Designing a minibinder against a putative dCTPase

Target, a putative dCTPase: MNGQQAQRIEKEAKMSPANDKLTEMYDMQTKLDQRIITERGIAKTVDEWVVGLTIAMESEIDEIRREVSWKWWKNPKPIDQEALQGEVIDMWHFLLSLSRTVGLTPNDIHRIYMEKNAENHARQSGTSEKDGYSLCQK

Starting binder: GERERYLTRQVRRRAEAFYRFDSKRHGPEHGLAGYQEIEQAVDAGDPARAIAALARFVRTHLPPDELVFNAADKIVRNLRDDLQ

Backbone model:
């Protein structure tokens, strides 16, 4: 117990959110969101924010898709790399807003991502303890 | 054919999201008739009719000065372009 507790405390102390890029982006998005909320007098429930933000993200997925030649009934077109990258960054903006809306902090995002990433590697190697639903082509 | 099935499937998915938004704010009866109009067009396999019904839903039920309207309007516009 004491050794595990000390190790956990040391790990938490080493994870400083103050100067990492994720925290910076999260904080800047929070400032933008708060400015818009204040200037427009927005009052929404968490449910309303989640549905609205996910609809916005669906629109952004559509914009990303349109930057590549995905329509099988049309001739291919060259990729505008700058435009494509810009649409992906727009998705990041919505994802940060959504993360804050559902109560994730930058530390939560990092911790949970690392947990899920480790599990995904275990599944790829066949060492996961989760019951396998057949790998679905759905 | 395949394009038309894809387009009607996309309309159905978008309509479900828009109706969910409207229902969370105003209750399930508020947009039900508009949602059913969209479902009927989708079930008929008529993408032009389905997209038009989706557009009416957006204009009628979504709040015009909020992010969700701008996103929904763009989605409808893109679906119209895809039909061409």
């Amino acid at each position: 117990m004491n050794g595990q507790q000390a190790q956990r405390i040391e790990k938490e102390a080493k994870m400083s959110p103050a100067n990492d890029k994720l925290t910076e982006m999260y904080d800047m998005q929070t400032k933008l969101d708060q400015r818009i909320i204040t200037e427009r007098g927005i009052a929404k429930t968490v449910d309303e924010w989640v549905v609205g933000l996910t609809i916005a993200m669906e629109s952004e997925i559509d914009e990303i898709r349109r930057e590549v030649s995905w329509k099988w009934w049309k001739n291919p077109k060259p990729i505008d790399q700058e435009a494509l990258q810009g649409e992906v960054i727009d998705m990041w903006h919505f994802l940060l807003s959504l993360s804050r809306t559902v109560g994730l902090t930058p530390n939560d995002i990092h911790r949970i991502y690392m947990e899920k990433n480790a599990e995904n590697h275990a599944r790829q190697s066949g060492t996961s303890e989760k019951d396998g639903y057949s790998l679905c082509q759905k | 054919g395949e394009r038309e099935r894809y387009l009607t499937r996309q309309v159905r998915r978008r309509a479900e999201a828009f109706y969910r938004f409207d229902s969370k704010r105003h209750g399930p009866e508020h947009g039900l008739a508009g949602y059913q109009e969209i479902e009927q067009a989708v079930d008929a396999g008529d993408p032009a009719r389905a997209i038009a019904a989706l557009a009416r839903f957006v204009r009628t039920h979504l709040p015009p000065d909020e992010l969700v309207f701008n996103a929904a309007d763009k989605i409808v516009r893109n679906l119209r372009d895809d039909l061409q």

Everything said here about structures and binding comes from computational prediction, not from measurement.

Variant 1. With R20T, would you expect a stronger or weaker binder than the starting design, our first reference? Result: Stronger, by prediction. The starting binder has no reliable placement on the target. The variant does, with T20 in helix 1 resting against target V51. A short, uncharged side chain probably suits this nonpolar spot better than arginine. The variant becomes the reference.

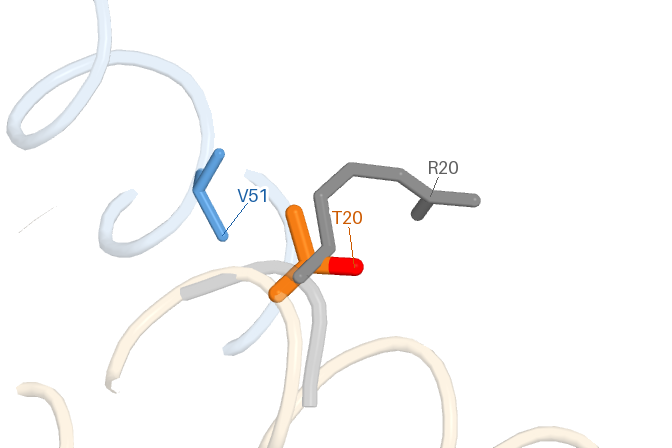
R20T beside target V51, with the old side chain gray, the new one orange and target residues blue. In every panel, a dashed line is a polar contact in that particular model; the text counts only contacts that most of the models share.

Variant 2. Does K24L make the binder less effective in the model? Result: No, more effective. In helix 1, K24 forms a salt bridge with target D47, whereas leucine lies against both D47 and V51. Covering nonpolar surface seems worth more here than pairing charges. K24L is carried forward into the reference.

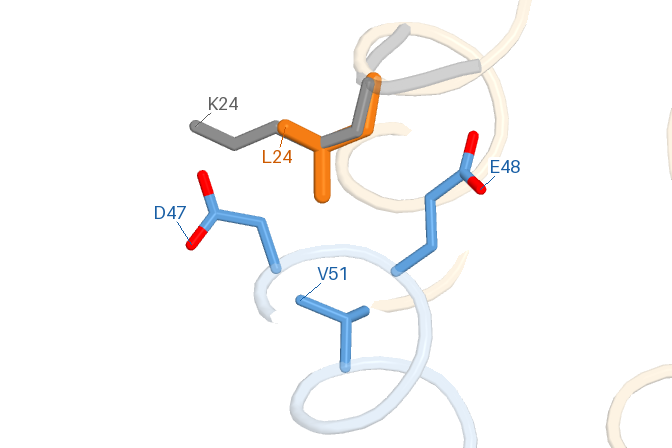
K24L with target D47, E48 and V51.

Variant 3. Will A17S let the binder engage the target more strongly? Result: No, about as strongly, the prediction says. Serine keeps this helix 1 position against target I55 and adds a hydrogen bond to E58. Elsewhere, binder D81 loses its salt bridge with target R66. The new bond brings no net gain, and the reference keeps alanine.

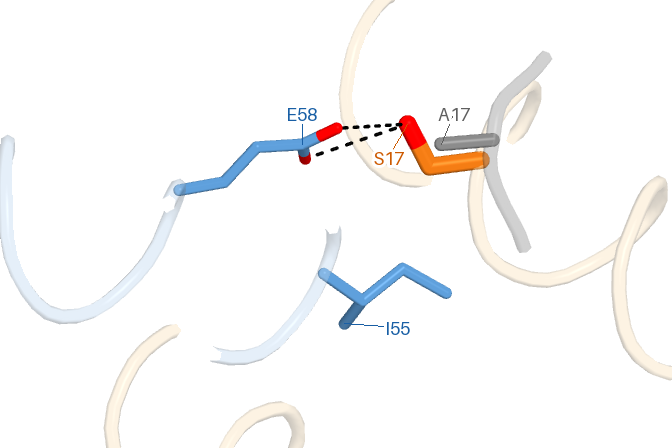
A17S with target I55 and E58.

Variant 4. Is the binder predicted to be worse than the reference after D82R? Result: Yes, worse. D82, in helix 4, forms salt bridges with target R66 and K71. Arginine gives these up and only leans on target W70. This positive patch appears to want an acidic partner, and D82 stays.

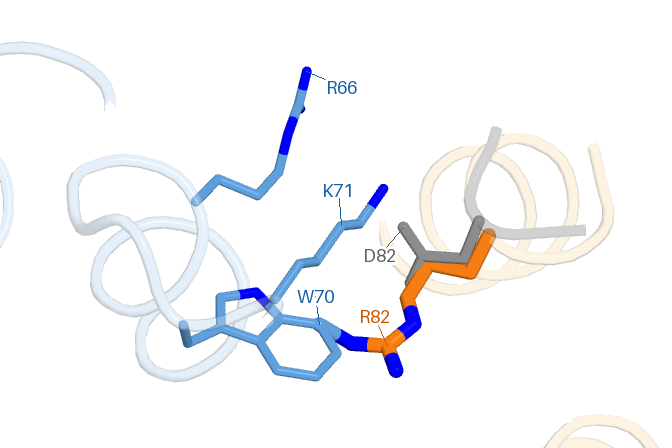
D82R with target R66, W70 and K71.

Variant 5. If F18V is made, would you expect stronger or weaker binding? Result: Weaker in the model. The ring of F18, in helix 1, sits against target I55, which the shorter valine hardly reaches. Binder L24 gains contact with target E48, but that apparently cannot replace the lost nonpolar packing. F18 stays.

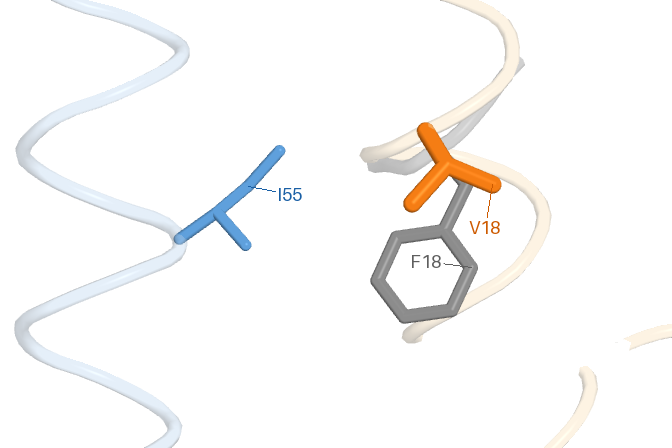
F18V with target I55.

Variant 6. Does L24R reduce the binder's predicted effectiveness? Result: Yes, it is less effective. Arginine makes a salt bridge with target D47, as lysine did, but loses leucine's contact with V51. The bridge from binder D81 to target R66 also goes. Both basic residues trail leucine here, which suggests that nonpolar packing matters more. L24 stays.

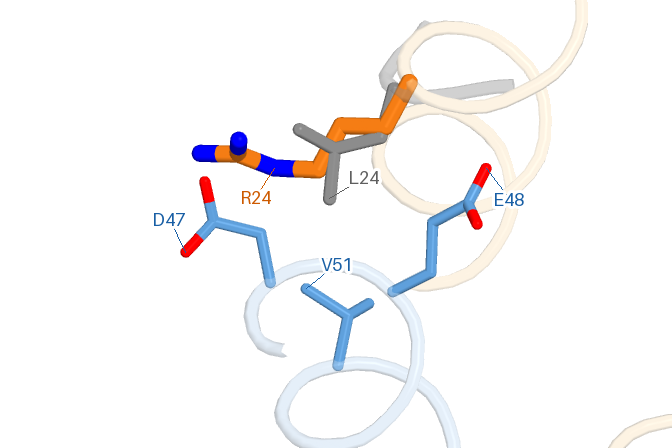
L24R with target D47, E48 and V51.

Variant 7. Will I75K strengthen the modelled engagement? Result: No, it weakens it. I75, in helix 4, rests on target S59, while lysine turns to D62 and forms a salt bridge. Binder R14 loses its bridge to target E58, though it also moves clear of the like-charged R65. A long, charged side chain may fit poorly here even with a partner available. I75 stays.

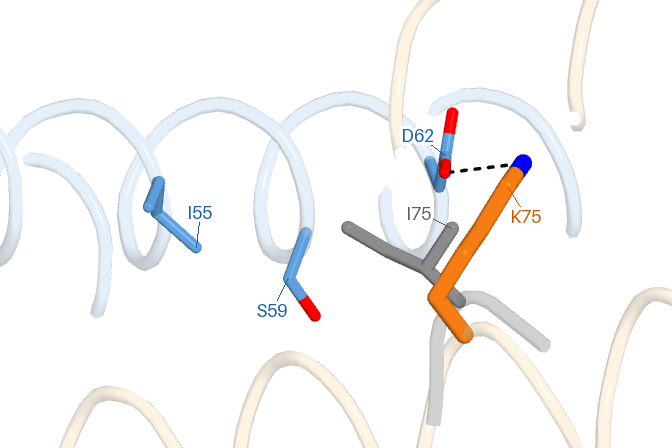
I75K with target I55, S59 and D62.

Variant 8. Should we expect a worse binder than the reference after F21I? Result: Yes, it is predicted to bind worse. F21, in helix 1, covers target V51 and G52. Isoleucine touches E48, V51 and I55 but leaves G52, and binder V68 loses contact with target I55. Glycine has no side chain, so it probably leaves a hollow that a ring fills better. F21 stays.

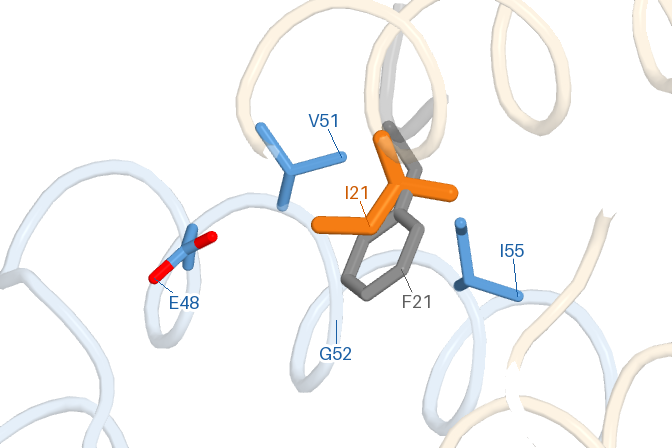
F21I with target E48, V51, G52 and I55.

Variant 9. Would you call the binder stronger or weaker with V68I? Result: Weaker, as computed. V68, in helix 4, nestles against target G52 and I55, while isoleucine keeps only I55. The extra carbon may be too much for a snug site. V68 stays.

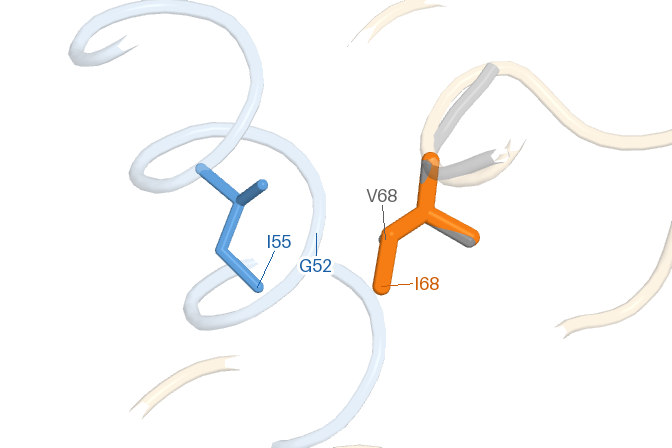
V68I with target G52 and I55.

Variant 10. Does L24E leave the binder less effective? Result: Yes, far less effective by prediction. Leucine's packing on target D47 and V51 gives way to a complex that cannot be modelled with confidence. Glutamate likely does double harm, removing a nonpolar contact and bringing negative charge near target D47 and E48. L24 stays.

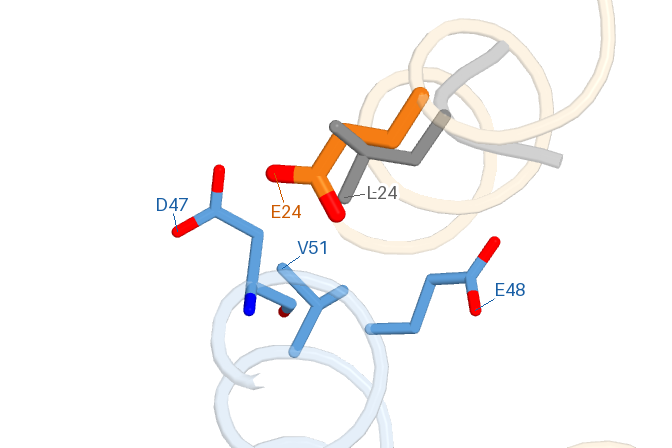
L24E with target D47, E48 and V51.

Variant 11. Will I75S give stronger predicted engagement? Result: No, about the same. Serine only grazes target S59, where isoleucine packs. Binder L67 gains target L53, binder A71 loses target I55, and binder R14 leaves target E58 and R65. Bulk at position 75 thus seems dispensable. Since R14 also leaves those partners with I75K, that shift alone is unlikely to explain the lysine result. The reference is unchanged.

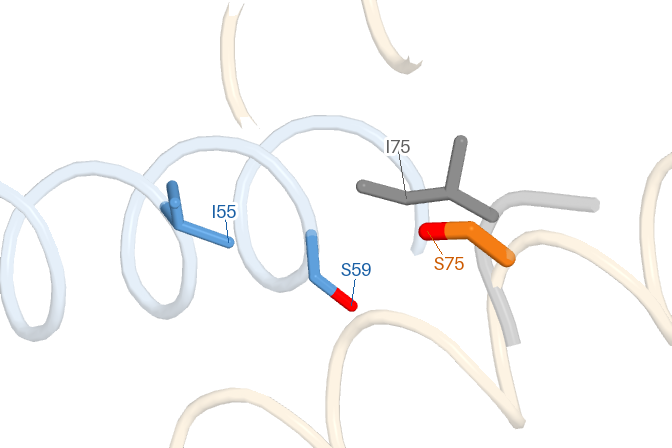
I75S with target I55 and S59.

Variant 12. Is the binder worse than the reference after L67K? Result: Yes, its modelled binding is worse. L67, in helix 4, lies on target A56 and F94. Lysine abandons both and just brushes I36, presumably because this hydrophobic patch offers nothing to a charge. L67 stays.

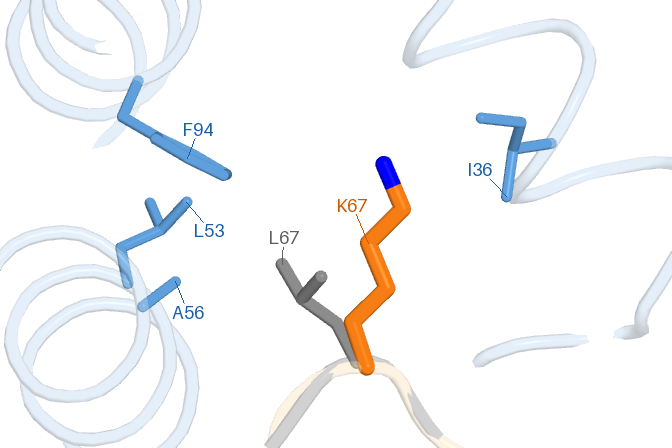
L67K with target I36, L53, A56 and F94.

Variant 13. If E2Y is made, is the predicted binding stronger or weaker? Result: Neither; it is comparable. At the start of helix 1, E2 rests on target W72, but tyrosine finds no lasting partner. Binder R3 loses target W73, binder R14 moves away from target R65, and binder N78 gains a backbone hydrogen bond to target R66. The contacts at this tip appear to count for little. The reference keeps E2.

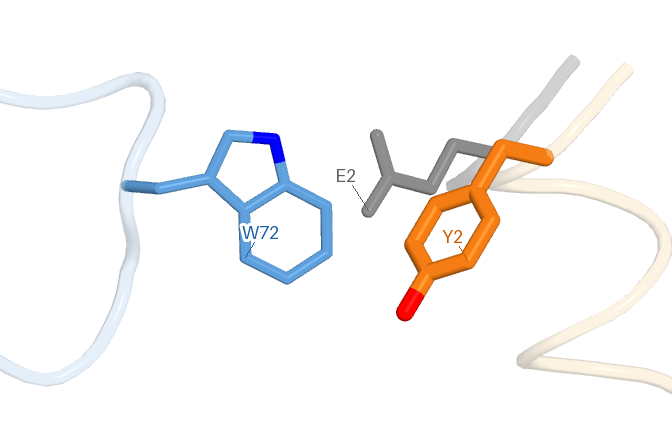
E2Y with target W72.

Variant 14. Does T20H make the binder less effective? Result: No, it is predicted to be equally effective. Histidine rests on target V51 as threonine does, although binder D81 loses its bridge to target R66. Position 20 seems to accept mostly uncharged side chains of different sizes. T20 stays.

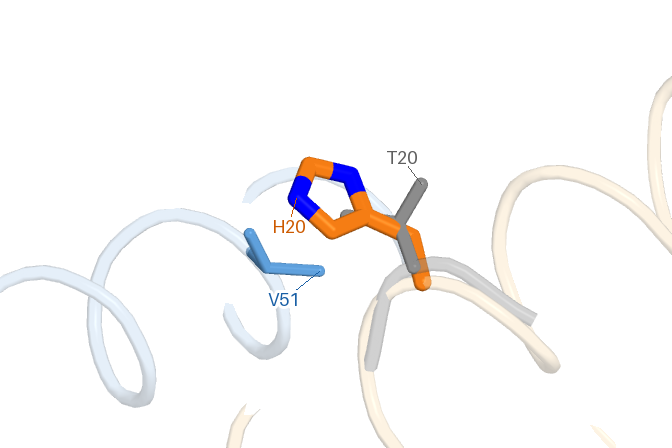
T20H with target V51.

Variant 15. Will E2L, F18S, V68L and K74A together let the binder engage more strongly? Result: No, far less strongly in the model. In helix 1, L2 keeps the contact with target W72, but S18 scarcely reaches I55. In helix 4, L68 retains target I55 without G52, and A74 gives up lysine's packing on E63 for a faint touch on S59. Binder R25 gains a hydrogen bond to the backbone of target A43. The losses at positions 18 and 68 echo variants 5 and 9, but no single change can be blamed. None is kept.

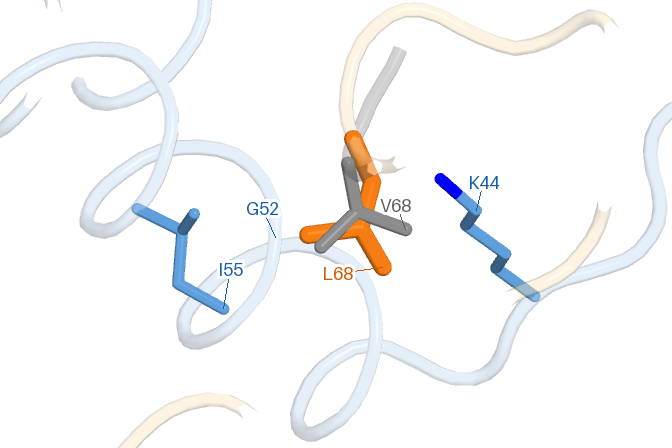
V68L with target K44, G52 and I55.

Variant 16. Is the binder computed to be worse than the reference after F21V? Result: Yes, worse. Where phenylalanine covers target V51 and G52, valine makes only glancing contact with V51 and I55. Binder L67 gains target L53. Both branched replacements at position 21 lose G52, which supports the idea that this site favors the ring. F21 stays.

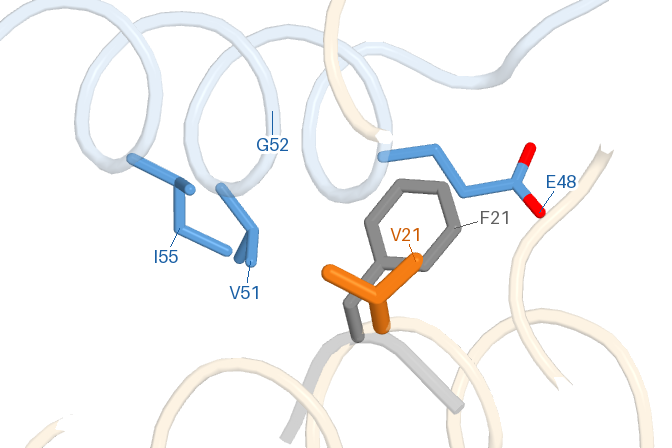
F21V with target E48, V51, G52 and I55.

Variant 17. With K74R, would you expect a stronger or weaker binder? Result: Far stronger, by prediction. In helix 4, lysine merely lies against target E63. Arginine packs on S59 and E63, hydrogen-bonds to S59, and forms salt bridges with E60 and E63. Its broad guanidinium group can serve several partners at once, which probably explains the gain at an unchanged charge. Elsewhere, binder E66 switches its salt bridge from target K44 to R40, binder D65 takes up K44, and binder L24 gains target E48. K74R joins the reference.

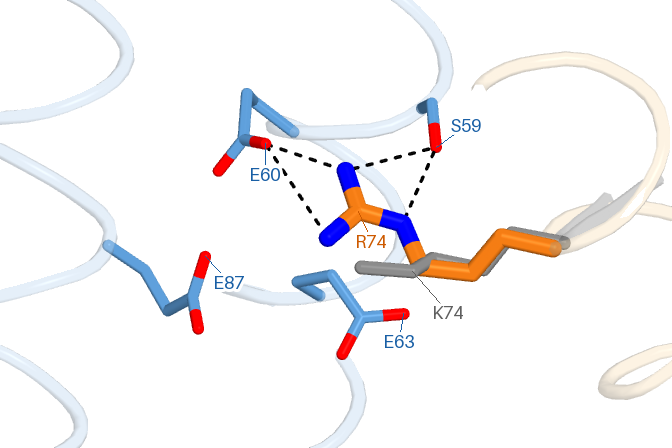
K74R with target S59, E60, E63 and E87.

Variant 18. Do A17S, I38V, V42A and P64D together make the binder less effective? Result: No, it is predicted to be more effective. S17 again keeps target I55 and adds a hydrogen bond to E58. Positions 38 and 42 in helix 2 and position 64 in a loop make no lasting target contact before or after. Binder R25 stops packing on target E48 and nears the like-charged K44, and binder L67 loses target F94. These contacts do not explain the gain, and A17S alone made no difference on an earlier reference, so the credit goes to the set. All four changes are carried forward.

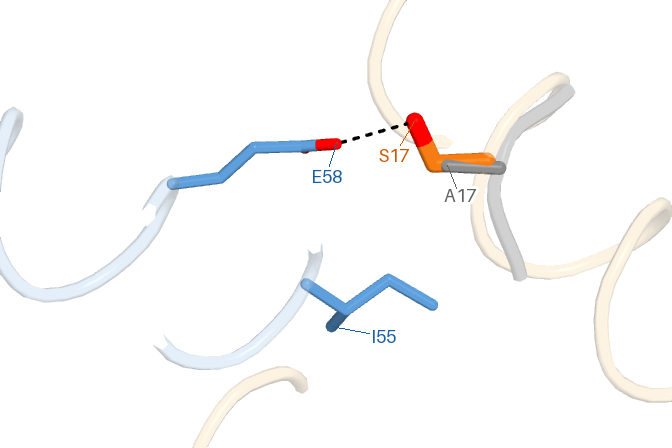
A17S with target I55 and E58.

Variant 19. Will Y6R, S17A, A44R and L67F together strengthen engagement? Result: No, the modelled engagement is weaker. Y6, in helix 1, packs against target W70, W72 and W73, while arginine holds none of them. A17 keeps target I55 but loses the bond to E58. Position 44, in helix 2, stays out of contact, and F67 adds target F94 to leucine's L53 and A56. Among other shifts, binder R14 gains a bridge to target D62, binder N78 loses its hydrogen bond to D62, and binder V68 loses target I55. Losing the aromatic packing is a plausible cause, but it is not tested alone. None of the changes is kept.

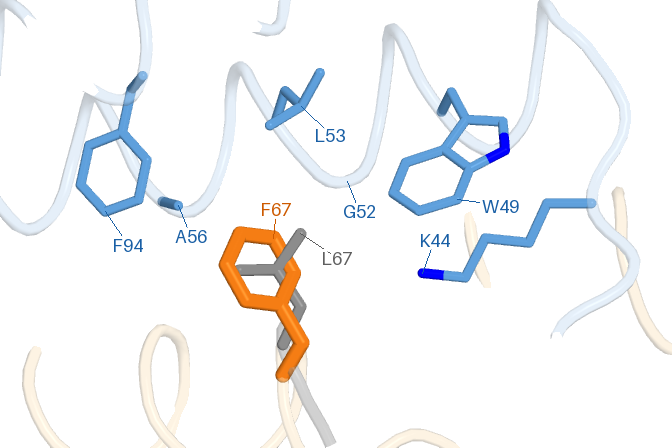
L67F with target K44, W49, G52, L53, A56 and F94.

The best design is variant 18, which carries A17S, R20T, K24L, I38V, V42A, P64D and K74R. It has a confidently modelled interface and is predicted to bind far better than the starting design.

Final binder: GERERYLTRQVRRRAESFYTFDSLRHGPEHGLAGYQEVEQAADAGDPARAIAALARFVRTHLPDDELVFNAADRIVRNLRDDLQ

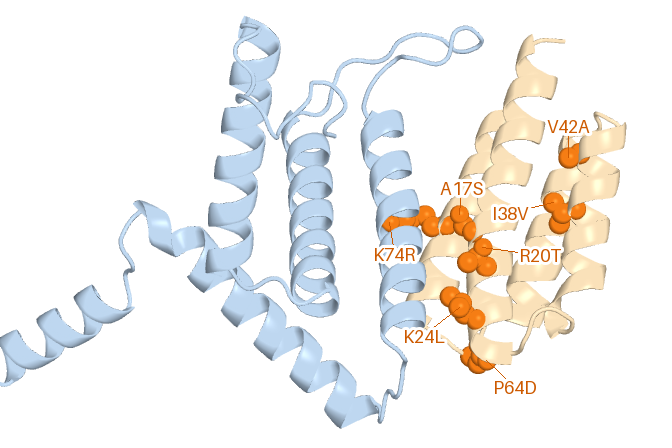
The final complex, with the target pale blue, the binder pale orange and side chains that differ from the start as orange spheres.

What does this target want from a binder? The predictions favor nonpolar cover from helices 1 and 4 over target V51, G52, L53, I55 and A56. On the binder, that means phenylalanine at 18 and 21, leucine at 24 and 67, valine at 68, and threonine or histidine at 20. Binder Y6 meets the target's tryptophan-rich loop, though its contribution is not isolated.

Around this core, the predictions favor well-placed charges: arginine at binder position 74 for target S59, E60 and E63, and aspartate at 82 for target R66 and K71. Binder positions 2, 17 and 75 tolerate some substitution.

They disfavor shrinking the rings at binder positions 18 and 21, enlarging 68, reversing the charge at 82, and placing arginine at 20 or lysine at 67 or 75. Charge at 24 is also disfavored, especially negative charge. A new salt bridge does not guarantee better predicted binding, particularly when it replaces nonpolar packing.